Antibody Fv variants against Thermotoga maritima Cas2

The target is the CRISPR-associated endoribonuclease Cas2 from Thermotoga maritima: MYVIMVYDVNEKRVAKILKIARKYLKWVQNSVLEGELSPGKYEKLKLEVSRLIDEKEDSVRFYVMDSQKVFNLETLGVEKGEDGFIF

The starting Fv, numbered sequentially along each chain: VH: EVQLVESGPSLVKPSQTLSLTCSVTGDSSKFDYWNWIRKFPGNKLEFMGYIYDKRYTIYKPSLKSRISITRDTSKNQYFLQLNSVTAEDTATYYCARKQLSDDDDDEMSWYWGQGTSVTVSS VL: DIQMTQTTSSLSASLGDGITISCRASQDVFSFLNWYQQKPDGTVKLLIYYAKNLQSGVPSRFSGSGSGTDYSLTISNLEQEDIATYFCQQSLFNVLTFGGGTKLEIK

Here is the predicted structure of the unmutated complex.
């Protein structure tokens, strides 16, 4: 299955949530990661994220779908993320 | 080797608090969920909630105002408290452990207690 | 809440037969679907996790299939020990929900 993770967390937790999420997903731009996940890896990701966030002020969204073919991606401006800056 | 045993009263009066204990054997892992599930007289199962990491809880929304799940790792036990019970809370209560594998395999296990019958009656 | 429906509440079958138990979710659960066996004495165990994976120690005559909203548990070559009630359960969301159960009897 394909997962897009989007987060809005307190600045003091931003580096940690990114480090956790990059174990499972590709960083594509600020506060956005995506990729293929097995059911077990998705459950582990959710648990590790839950351990870190403050549910009173932080927000994390997971968009779950069968494949990335469910949507078309169009990008404007510079391409960011792990793969967007390789020369 | 993992065993769970429920204990507590079999009869509770309406408006009181139901308190149950789950005693656990076996080691913890990184990805453990400590659940309470109940079965009503009509054989319908209801997930009540779980705790992980000693303090993070998820509750069924309809129970959230009156449920509490806590864990004592020093005694290898976890607990259910259900406040303001009514006859509709009469059920068999199970504790159950969900465990995800520590490695990258998609393995998981569920271990269930035997269940304890609780009647809410005057 | 995701509603899980097992339309067949009971089945009767003979030793050596095969049966299929159906489970429908009110929305896509992306194969986050488990099957449990509850024996007459009340003991419960996991049979199938993530729709199709056989739990360790469960006989290979048990299998799971399906995707999206429609899932099935198949039991081949029925044995006396298979007398039980079978439940499906979704685990996609943090709040878990169960099907109503299907009771299997051997005639």
């Amino acid at each position: 299955m394909y997962v897009i993770m989007v987060y809005d967390v307190n600045e003091k937790r931003v580096a940690k949530i990114l480090k956790i999420a990059r174990k499972y997903l590709k960083w594509v731009q600020n506060s956005v990661l995506e990729g293929e996940l097995s059911p077990g890896k998705y459950e582990k990701l959710k648990l590790e994220v839950s351990r870190l966030i403050d549910e009173k002020e932080d927000s994390v969204r997971f968009y779950v779908m069968d494949s990335q073919k469910v949507f078309n991606l169009e990008t404007l401006g510079v391409e960011k993320g792990e793969d967007g800056f390789i020369f | 080797e993992v065993q769970l045993v429920e204990s507590g009263p079999s009869l509770v009066k309406p408006s009181q608090t139901l308190s149950l204990t789950c005693s656990v054997t076996g080691d913890s892992s990184k990805f453990d969920y400590w659940n309470w599930i109940r079965k009503f007289p009509g054989n319908k199962l209801e997930f009540m909630g779980y705790i992980y990491d000693k303090r993070y809880t998820i509750y069924k929304p309809s129970l959230k105002s009156r449920i509490s799940i806590t864990r004592d790792t020093s005694k290898n036990q976890y607990f259910l408290q259900l406040n303001s019970v009514t006859a509709e809370d009469t059920a068999t209560y199970y504790c159950a452990r969900k465990q995800l594998s520590d490695d990258d395999d998609d393995e998981m296990s569920w271990y269930w207690g035997q269940g304890t019958s609780v009647t809410v009656s005057s | 809440d995701i509603q899980m429906t097992q339309t067949t509440s009971s089945l009767s079958a003979s030793l050596g037969d095969g049966i299929t138990i159906s489970c429908r979710a009110s929305q896509d659960v992306f194969s986050f679907l488990n099957w449990y066996q509850q024996k007459p004495d009340g003991t419960v165990k996991l049979l199938i996790y993530y729709a199709k994976n056989l739990q360790s120690g469960v006989p290979s005559r048990f299998s799971g299939s399906g995707s999206g909203t429609d899932y099935s548990l198949t039991i081949s070559n029925l044995e006396q020990e298979d007398i039980a009630t079978y439940f499906c359960q979704q685990s996609l969301f943090n709040v878990l929900t169960f099907g109503g159960g299907t009771k299997l009897e051997i005639k």

All structures and outcomes here come from computed predictions of the interface, and none from measurement.

Variant 1. With heavy-chain Leu100Gly, computed binding goes down sharply. The CDR-H3 leucine lies against Glu43 and Lys44 on a target helix, and with glycine the model finds no convincing pose. Charged side chains have hydrocarbon stems that a leucine can cover, so the likely cost is that lost packing, perhaps along with a floppier loop.

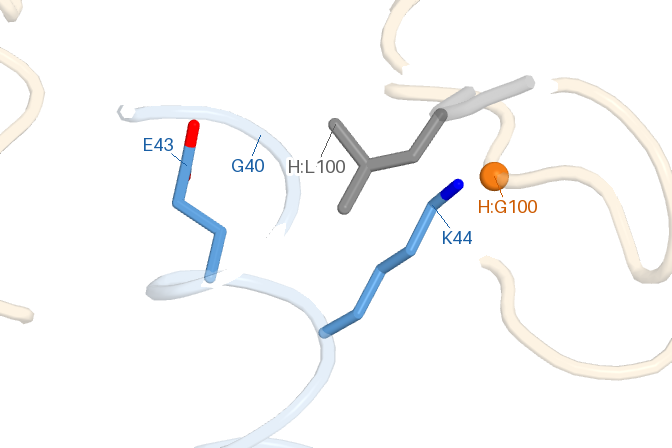
Heavy-chain Leu100Gly overlaid on the earlier pose near target Gly40, Glu43 and Lys44, with the old side chain gray, the new residue orange and the target's residues blue. The close-ups each come from a single predicted structure, whose polar contacts are dashed; the text goes by what most predictions agree on, which may be fewer bonds.

Variant 2. Heavy-chain Tyr33Arg together with light-chain Phe32Tyr is expected to reduce affinity greatly. Tyr33 in CDR-H1 rests on target Leu47, while Phe32 in CDR-L1 touches target Met1, Pro39, Tyr42 and Glu43. Both changes add polarity where a ring does the packing, but the complex is too uncertain to inspect and neither can be blamed individually.

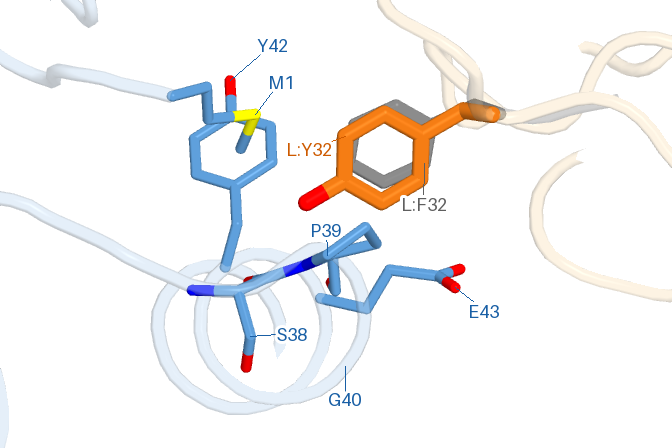
Light-chain Phe32Tyr superimposed on the earlier pose, with target Met1, Pro39, Tyr42 and Glu43.

Variant 3. Light-chain Tyr50Gly makes the Fv far less likely to bind, by the model. This CDR-L2 tyrosine covers target Pro39, Gly40 and Glu43 at the start of the helix and hydrogen-bonds to Glu43. Glycine offers neither the ring nor the hydroxyl, which probably explains why no reliable pose remains.

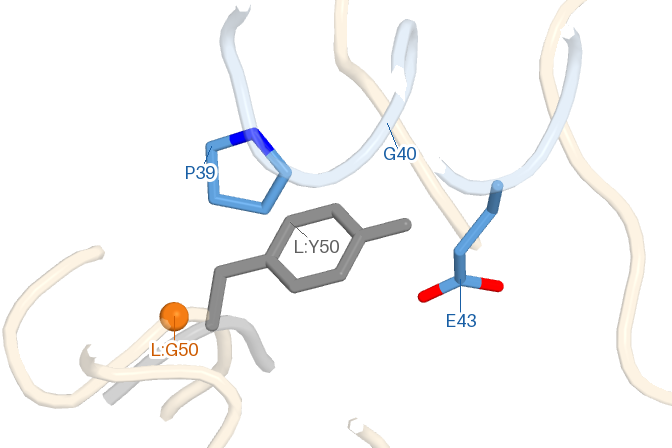
Light-chain Tyr50Gly beside target Pro39, Gly40 and Glu43.

Variant 4. Light-chain Phe32Ser leaves computed binding about level, so the starting Fv remains the working design. Serine only grazes target Met1 and Pro39, giving up the ring's contacts with Tyr42 and Glu43. Meanwhile, heavy-chain Lys30 gains a salt bridge to target Glu48, heavy-chain Tyr33 hydrogen-bonds to Glu43, and heavy-chain Tyr52 trades its hydrogen bond to Ser50 for packing on Arg51. These shifts may compensate, and the ring appears dispensable.

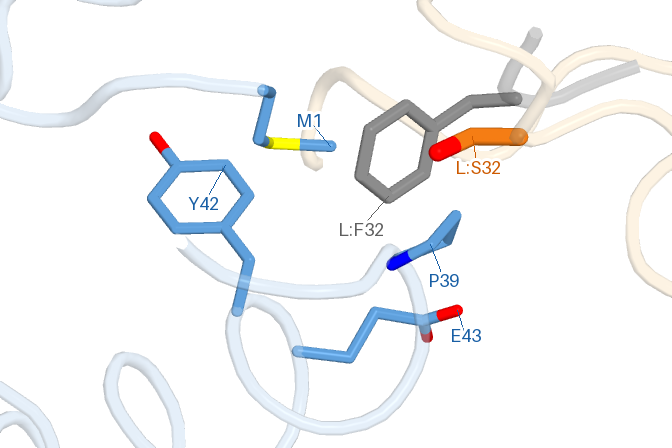
Light-chain Phe32Ser with target Met1, Pro39, Tyr42 and Glu43.

Variant 5. Light-chain Tyr50Lys is expected to reduce affinity severely. In principle, lysine could replace the tyrosine's hydrogen bond to target Glu43 with a salt bridge, but the model cannot place the Fv with confidence. A flexible, charged chain is presumably a poor substitute for a flat ring over Pro39 and Gly40.

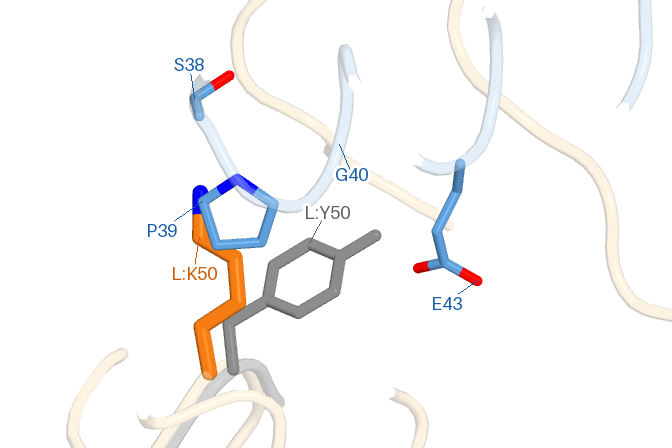
Light-chain Tyr50Lys laid onto the earlier pose near target Ser38, Pro39, Gly40 and Glu43.

Variant 6. Computed binding goes up with heavy-chain Tyr56Lys, which becomes the working design. The CDR-H2 tyrosine leans on target Arg51 and hydrogen-bonds to its backbone, whereas lysine reaches the backbone of Ser50, Arg51 and Ile53. The helix ends here, and the free carbonyls at a helix's C-terminus are natural partners for an ammonium group. That seems to outweigh losing the hydrogen bond from heavy-chain Tyr52 to target Ser50 and the contact of light-chain Phe30 with target Asp66.

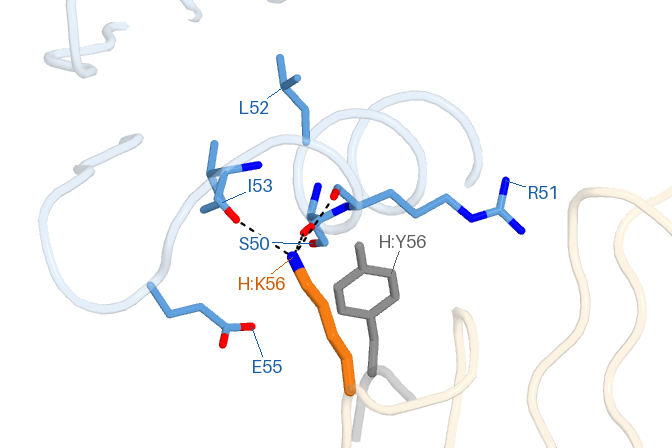
Heavy-chain Tyr56Lys with target Ser50, Arg51, Leu52, Ile53 and Glu55.

Variant 7. Combining heavy-chain Tyr33Phe with light-chain Ser91Lys gives an Fv much less likely to bind, by the model. In the working design, Tyr33 contacts target Leu47, and Ser91 in CDR-L3 just brushes target Glu43. The variant has no dependable pose. The missing hydroxyl could matter, or the long lysine could crowd the interface, and this pair cannot distinguish the two.

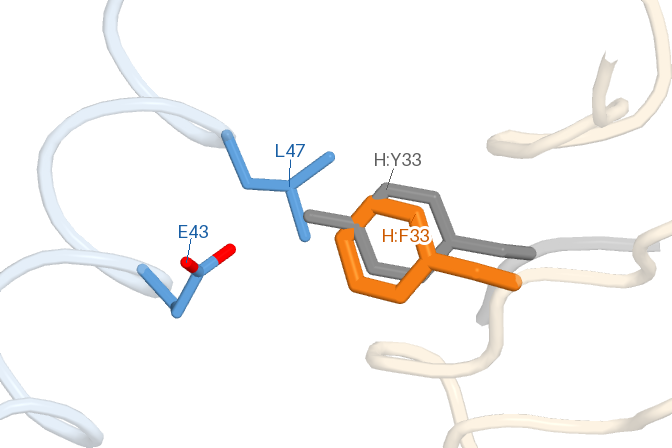
Heavy-chain Tyr33Phe near target Glu43 and Leu47.

Variant 8. Light-chain Leu96Arg sends computed binding steeply down. The CDR-L3 leucine has no consistent target contact, and arginine merely skims target Glu43, while heavy-chain Tyr52 regains its hydrogen bond to target Ser50. These contacts do not explain the drop. This part of CDR-L3 usually faces the heavy chain, so a bulky charge may disturb the Fv itself.

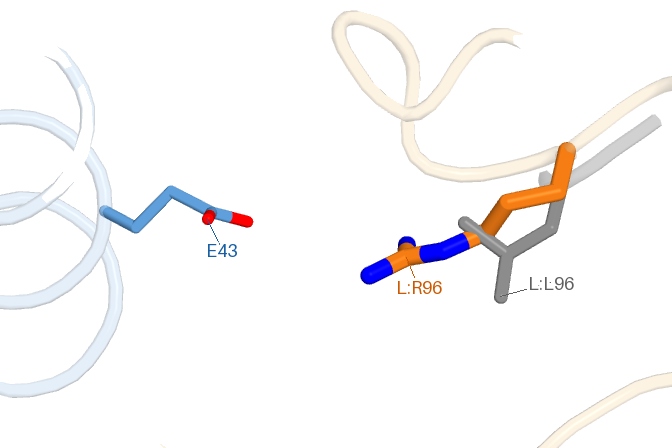
Light-chain Leu96Arg and target Glu43.

Variant 9. Light-chain Tyr50Ser is expected to reduce affinity by a wide margin. Serine keeps a hydroxyl, but it is probably too short to reach target Glu43 as tyrosine does, and it cannot cover Pro39 and Gly40. As with glycine and lysine, no trustworthy complex emerges, which points to a need for the ring's shape and reach.

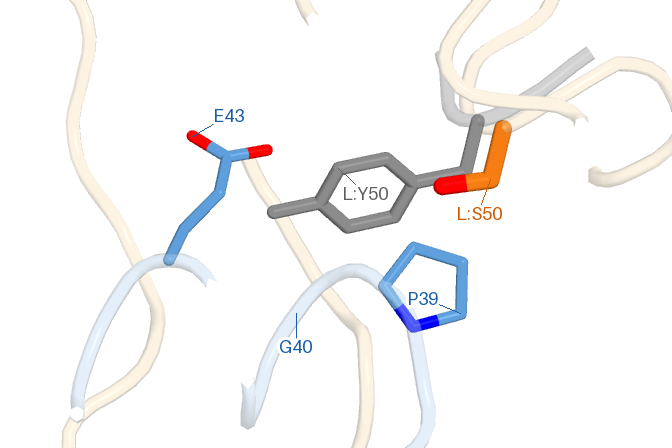
Light-chain Tyr50Ser alongside target Pro39, Gly40 and Glu43.

Variant 10. For heavy-chain Asp105Leu plus light-chain Tyr50Asp, computed binding goes down heavily. In the working design, Asp105 in CDR-H3 lies against target Lys41 and forms a salt bridge with Lys44, which leucine cannot do. Aspartate at light-chain 50 removes the ring and would put a negative charge near target Glu43. The pose is unresolved, and since losing Tyr50 alone is so costly, the effect of Asp105Leu remains unknown.

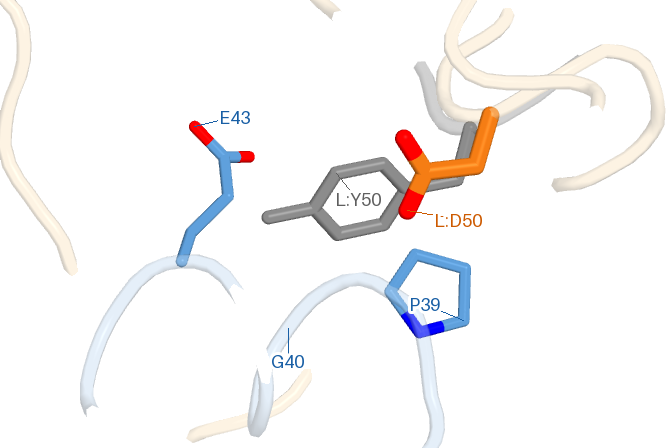
Light-chain Tyr50Asp overlaid on the earlier pose by target Pro39, Gly40 and Glu43.

Variant 11. Light-chain Phe32Leu is expected to enhance affinity and joins the working design. Leucine keeps the contacts with target Pro39, Tyr42 and Glu43 but lets go of Met1. Neighboring light-chain Phe30 picks up target Met1 and Asp66, and light-chain Asn94 gains a hydrogen bond to target Lys46. Leucine may be the right intermediate size, retaining packing that serine loses while giving its neighbors more room than phenylalanine does.

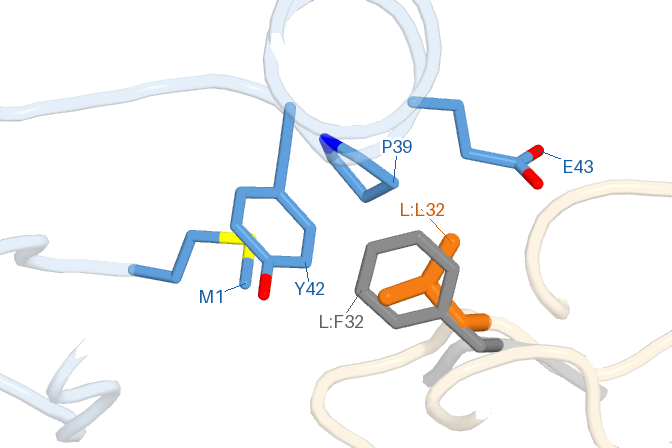
Light-chain Phe32Leu among target Met1, Pro39, Tyr42 and Glu43.

Variant 12. With heavy-chain Leu100Ser and light-chain Phe30Trp, the Fv is far less likely to bind, by the model. Leu100 covers target Glu43 and Lys44, and Phe30 in CDR-L1 sits on the target's strand residues Met1, Val64 and Met65 and the adjoining Asp66. No credible pose survives. Shrinking Leu100 could be enough, given the glycine result, so tryptophan's own effect is unclear.

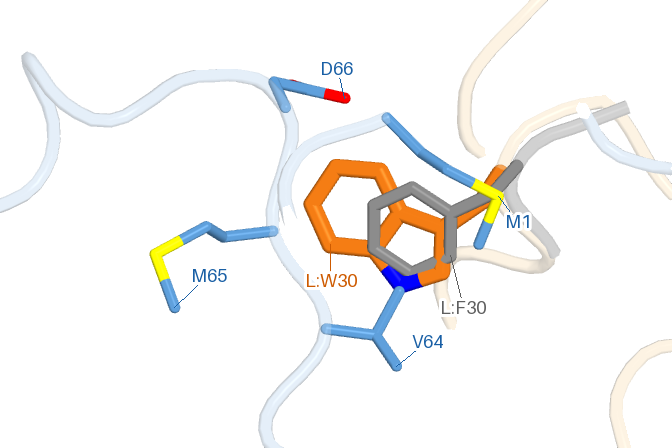
Light-chain Phe30Trp superimposed on the earlier pose, with target Met1, Val64, Met65 and Asp66.

Variant 13. Light-chain Leu92Phe and Phe93Leu together make the Fv more likely to bind, by the model, and both enter the working design. Position 92 in CDR-L3 keeps its backbone hydrogen bond to target Lys46, and its new ring adds packing against Tyr42 and Val64. Position 93 goes from a glancing touch on Lys46 to no persistent contact, and heavy-chain Asp53 loses its salt bridge to target Arg51. The added hydrophobic contact is a plausible source of the gain, though neither change is tested alone.

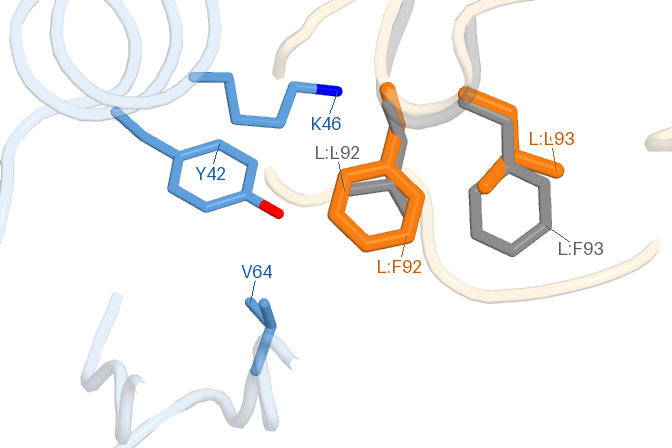
Light-chain Leu92Phe and Phe93Leu with target Tyr42, Lys46 and Val64.

Variant 14. Light-chain Ser31Ala is expected to leave affinity essentially unchanged and is not kept. Both serine and alanine at this CDR-L1 position make only marginal contact with target Pro39, so the hydroxyl appears to contribute little.

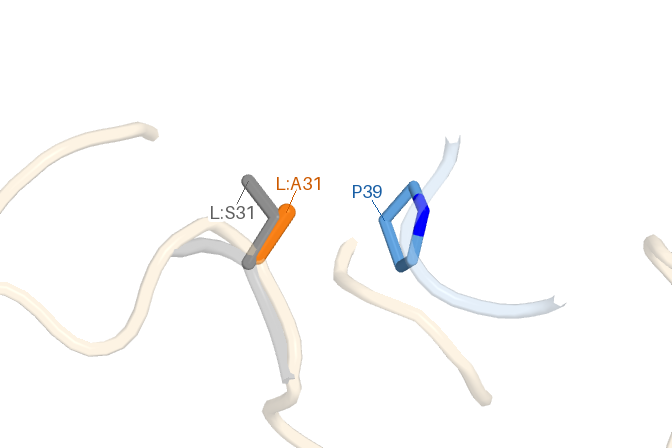
Light-chain Ser31Ala next to target Pro39.

Variant 15. Computed binding holds steady with light-chain Asp28Tyr, and the working design keeps its aspartate. The change replaces a like-charge approach between CDR-L1 and target Asp66 with packing on that residue, while heavy-chain Phe31 loses contact with target Glu48. The gain and loss may cancel, or the repulsion may be mild to begin with.

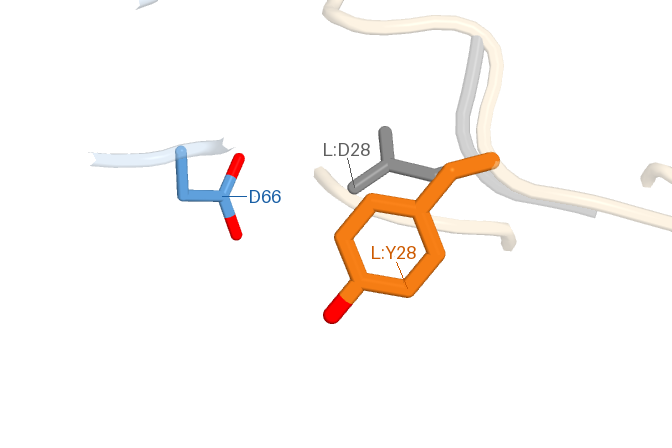
Light-chain Asp28Tyr beside target Asp66.

Variant 16. Heavy-chain Lys98Tyr is expected to reduce affinity. The CDR-H3 lysine forms a salt bridge with target Glu43, whereas tyrosine offers packing and a neutral hydrogen bond. The loop's other contacts shift too: heavy-chain Asp105 leaves target Lys41 and Lys44, Asp104 pairs with Lys41, and Asp103 makes a backbone hydrogen bond to Lys44. Heavy-chain Lys30 also comes close to the like-charged target Lys23. Glu43 seems better served here by a positive partner, although the rearrangement may share the blame.

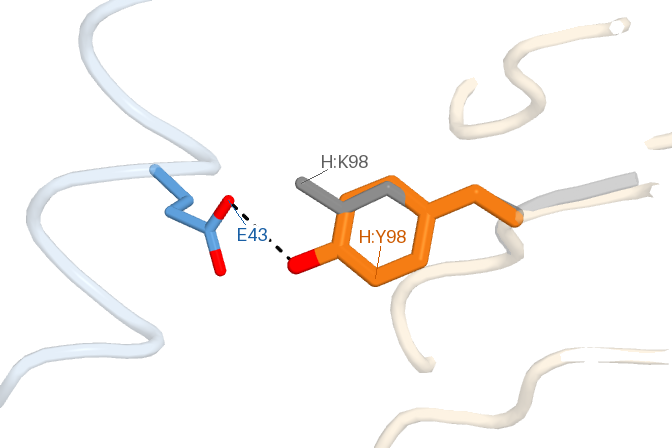
Heavy-chain Lys98Tyr and target Glu43.

Variant 17. Computed binding goes down markedly when heavy-chain Tyr52Lys accompanies heavy-chain Leu100Tyr. Tyr52 in CDR-H2 spans target Leu47, Ser50 and Arg51, while lysine makes only a hydrogen bond to Ser50. Tyrosine at 100 contacts and hydrogen-bonds to target Glu43 but loses Lys44, and light-chain Ser91 also gains a hydrogen bond to Glu43. The new polar contacts apparently cannot repay the lost packing, though each change's share is unknown.

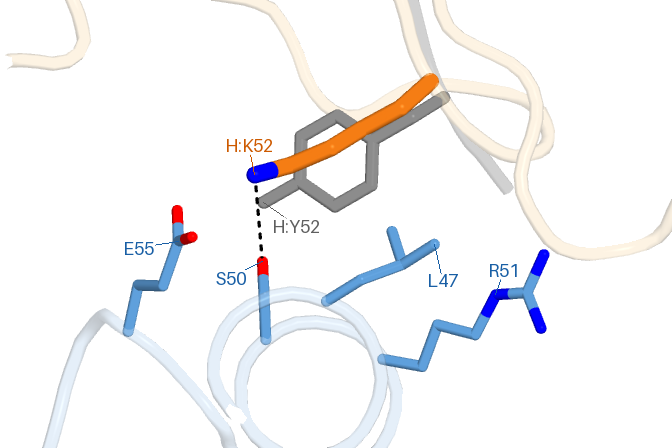
Heavy-chain Tyr52Lys with target Leu47, Ser50, Arg51 and Glu55.

Variant 18. Light-chain Gln55Glu leaves the Fv about as likely to bind, by the model, and is not carried forward. Neither side chain at this CDR-L2 position makes lasting contact with the target, so the added charge probably has little to act on.

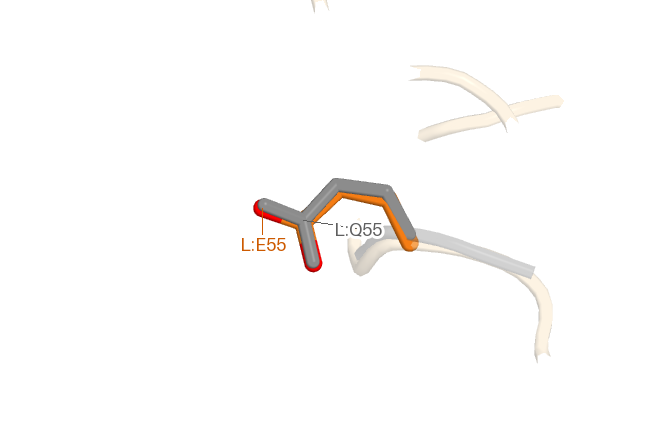
Light-chain Gln55Glu, with no target residue close enough to be drawn.

The best design overall is variant 13, carrying heavy-chain Tyr56Lys and light-chain Phe32Leu, Leu92Phe and Phe93Leu. Its interface is confidently predicted, and it is far more likely to bind than the starting Fv, by the model: VH: EVQLVESGPSLVKPSQTLSLTCSVTGDSSKFDYWNWIRKFPGNKLEFMGYIYDKRKTIYKPSLKSRISITRDTSKNQYFLQLNSVTAEDTATYYCARKQLSDDDDDEMSWYWGQGTSVTVSS VL: DIQMTQTTSSLSASLGDGITISCRASQDVFSLLNWYQQKPDGTVKLLIYYAKNLQSGVPSRFSGSGSGTDYSLTISNLEQEDIATYFCQQSFLNVLTFGGGTKLEIK

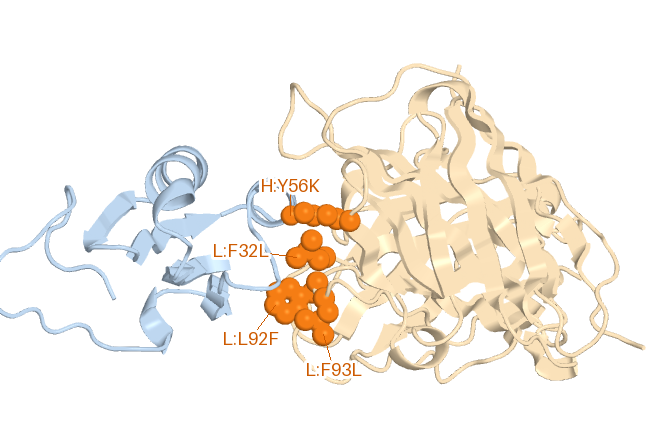
The final complex, with the target pale blue, the binder pale orange and the side chains that differ from the start as orange spheres.

The predictions favor a binder that covers the target helix from Pro39 to Arg51 with nonpolar surfaces and a few well-placed charges. The clearest preferences are tyrosine at light-chain 50 over target Pro39, Gly40 and Glu43, leucine at heavy-chain 100 across Glu43 and Lys44, lysine at heavy-chain 98 to pair with Glu43, and lysine at heavy-chain 56 to cap the helix's end. Light-chain 32 does best with a medium-sized aliphatic side chain.

With less direct evidence, they favor aromatic rings at heavy-chain 33 and 52 around target Leu47, phenylalanines at light-chain 30 and 92 by target Val64, and an acidic heavy-chain 105 facing target Lys44. They argue against replacing light-chain Tyr50 with small or charged residues, stripping the side chain from heavy-chain 100, or putting arginine at light-chain 96. The peripheral changes at light-chain 28, 31 and 55 make little predicted difference.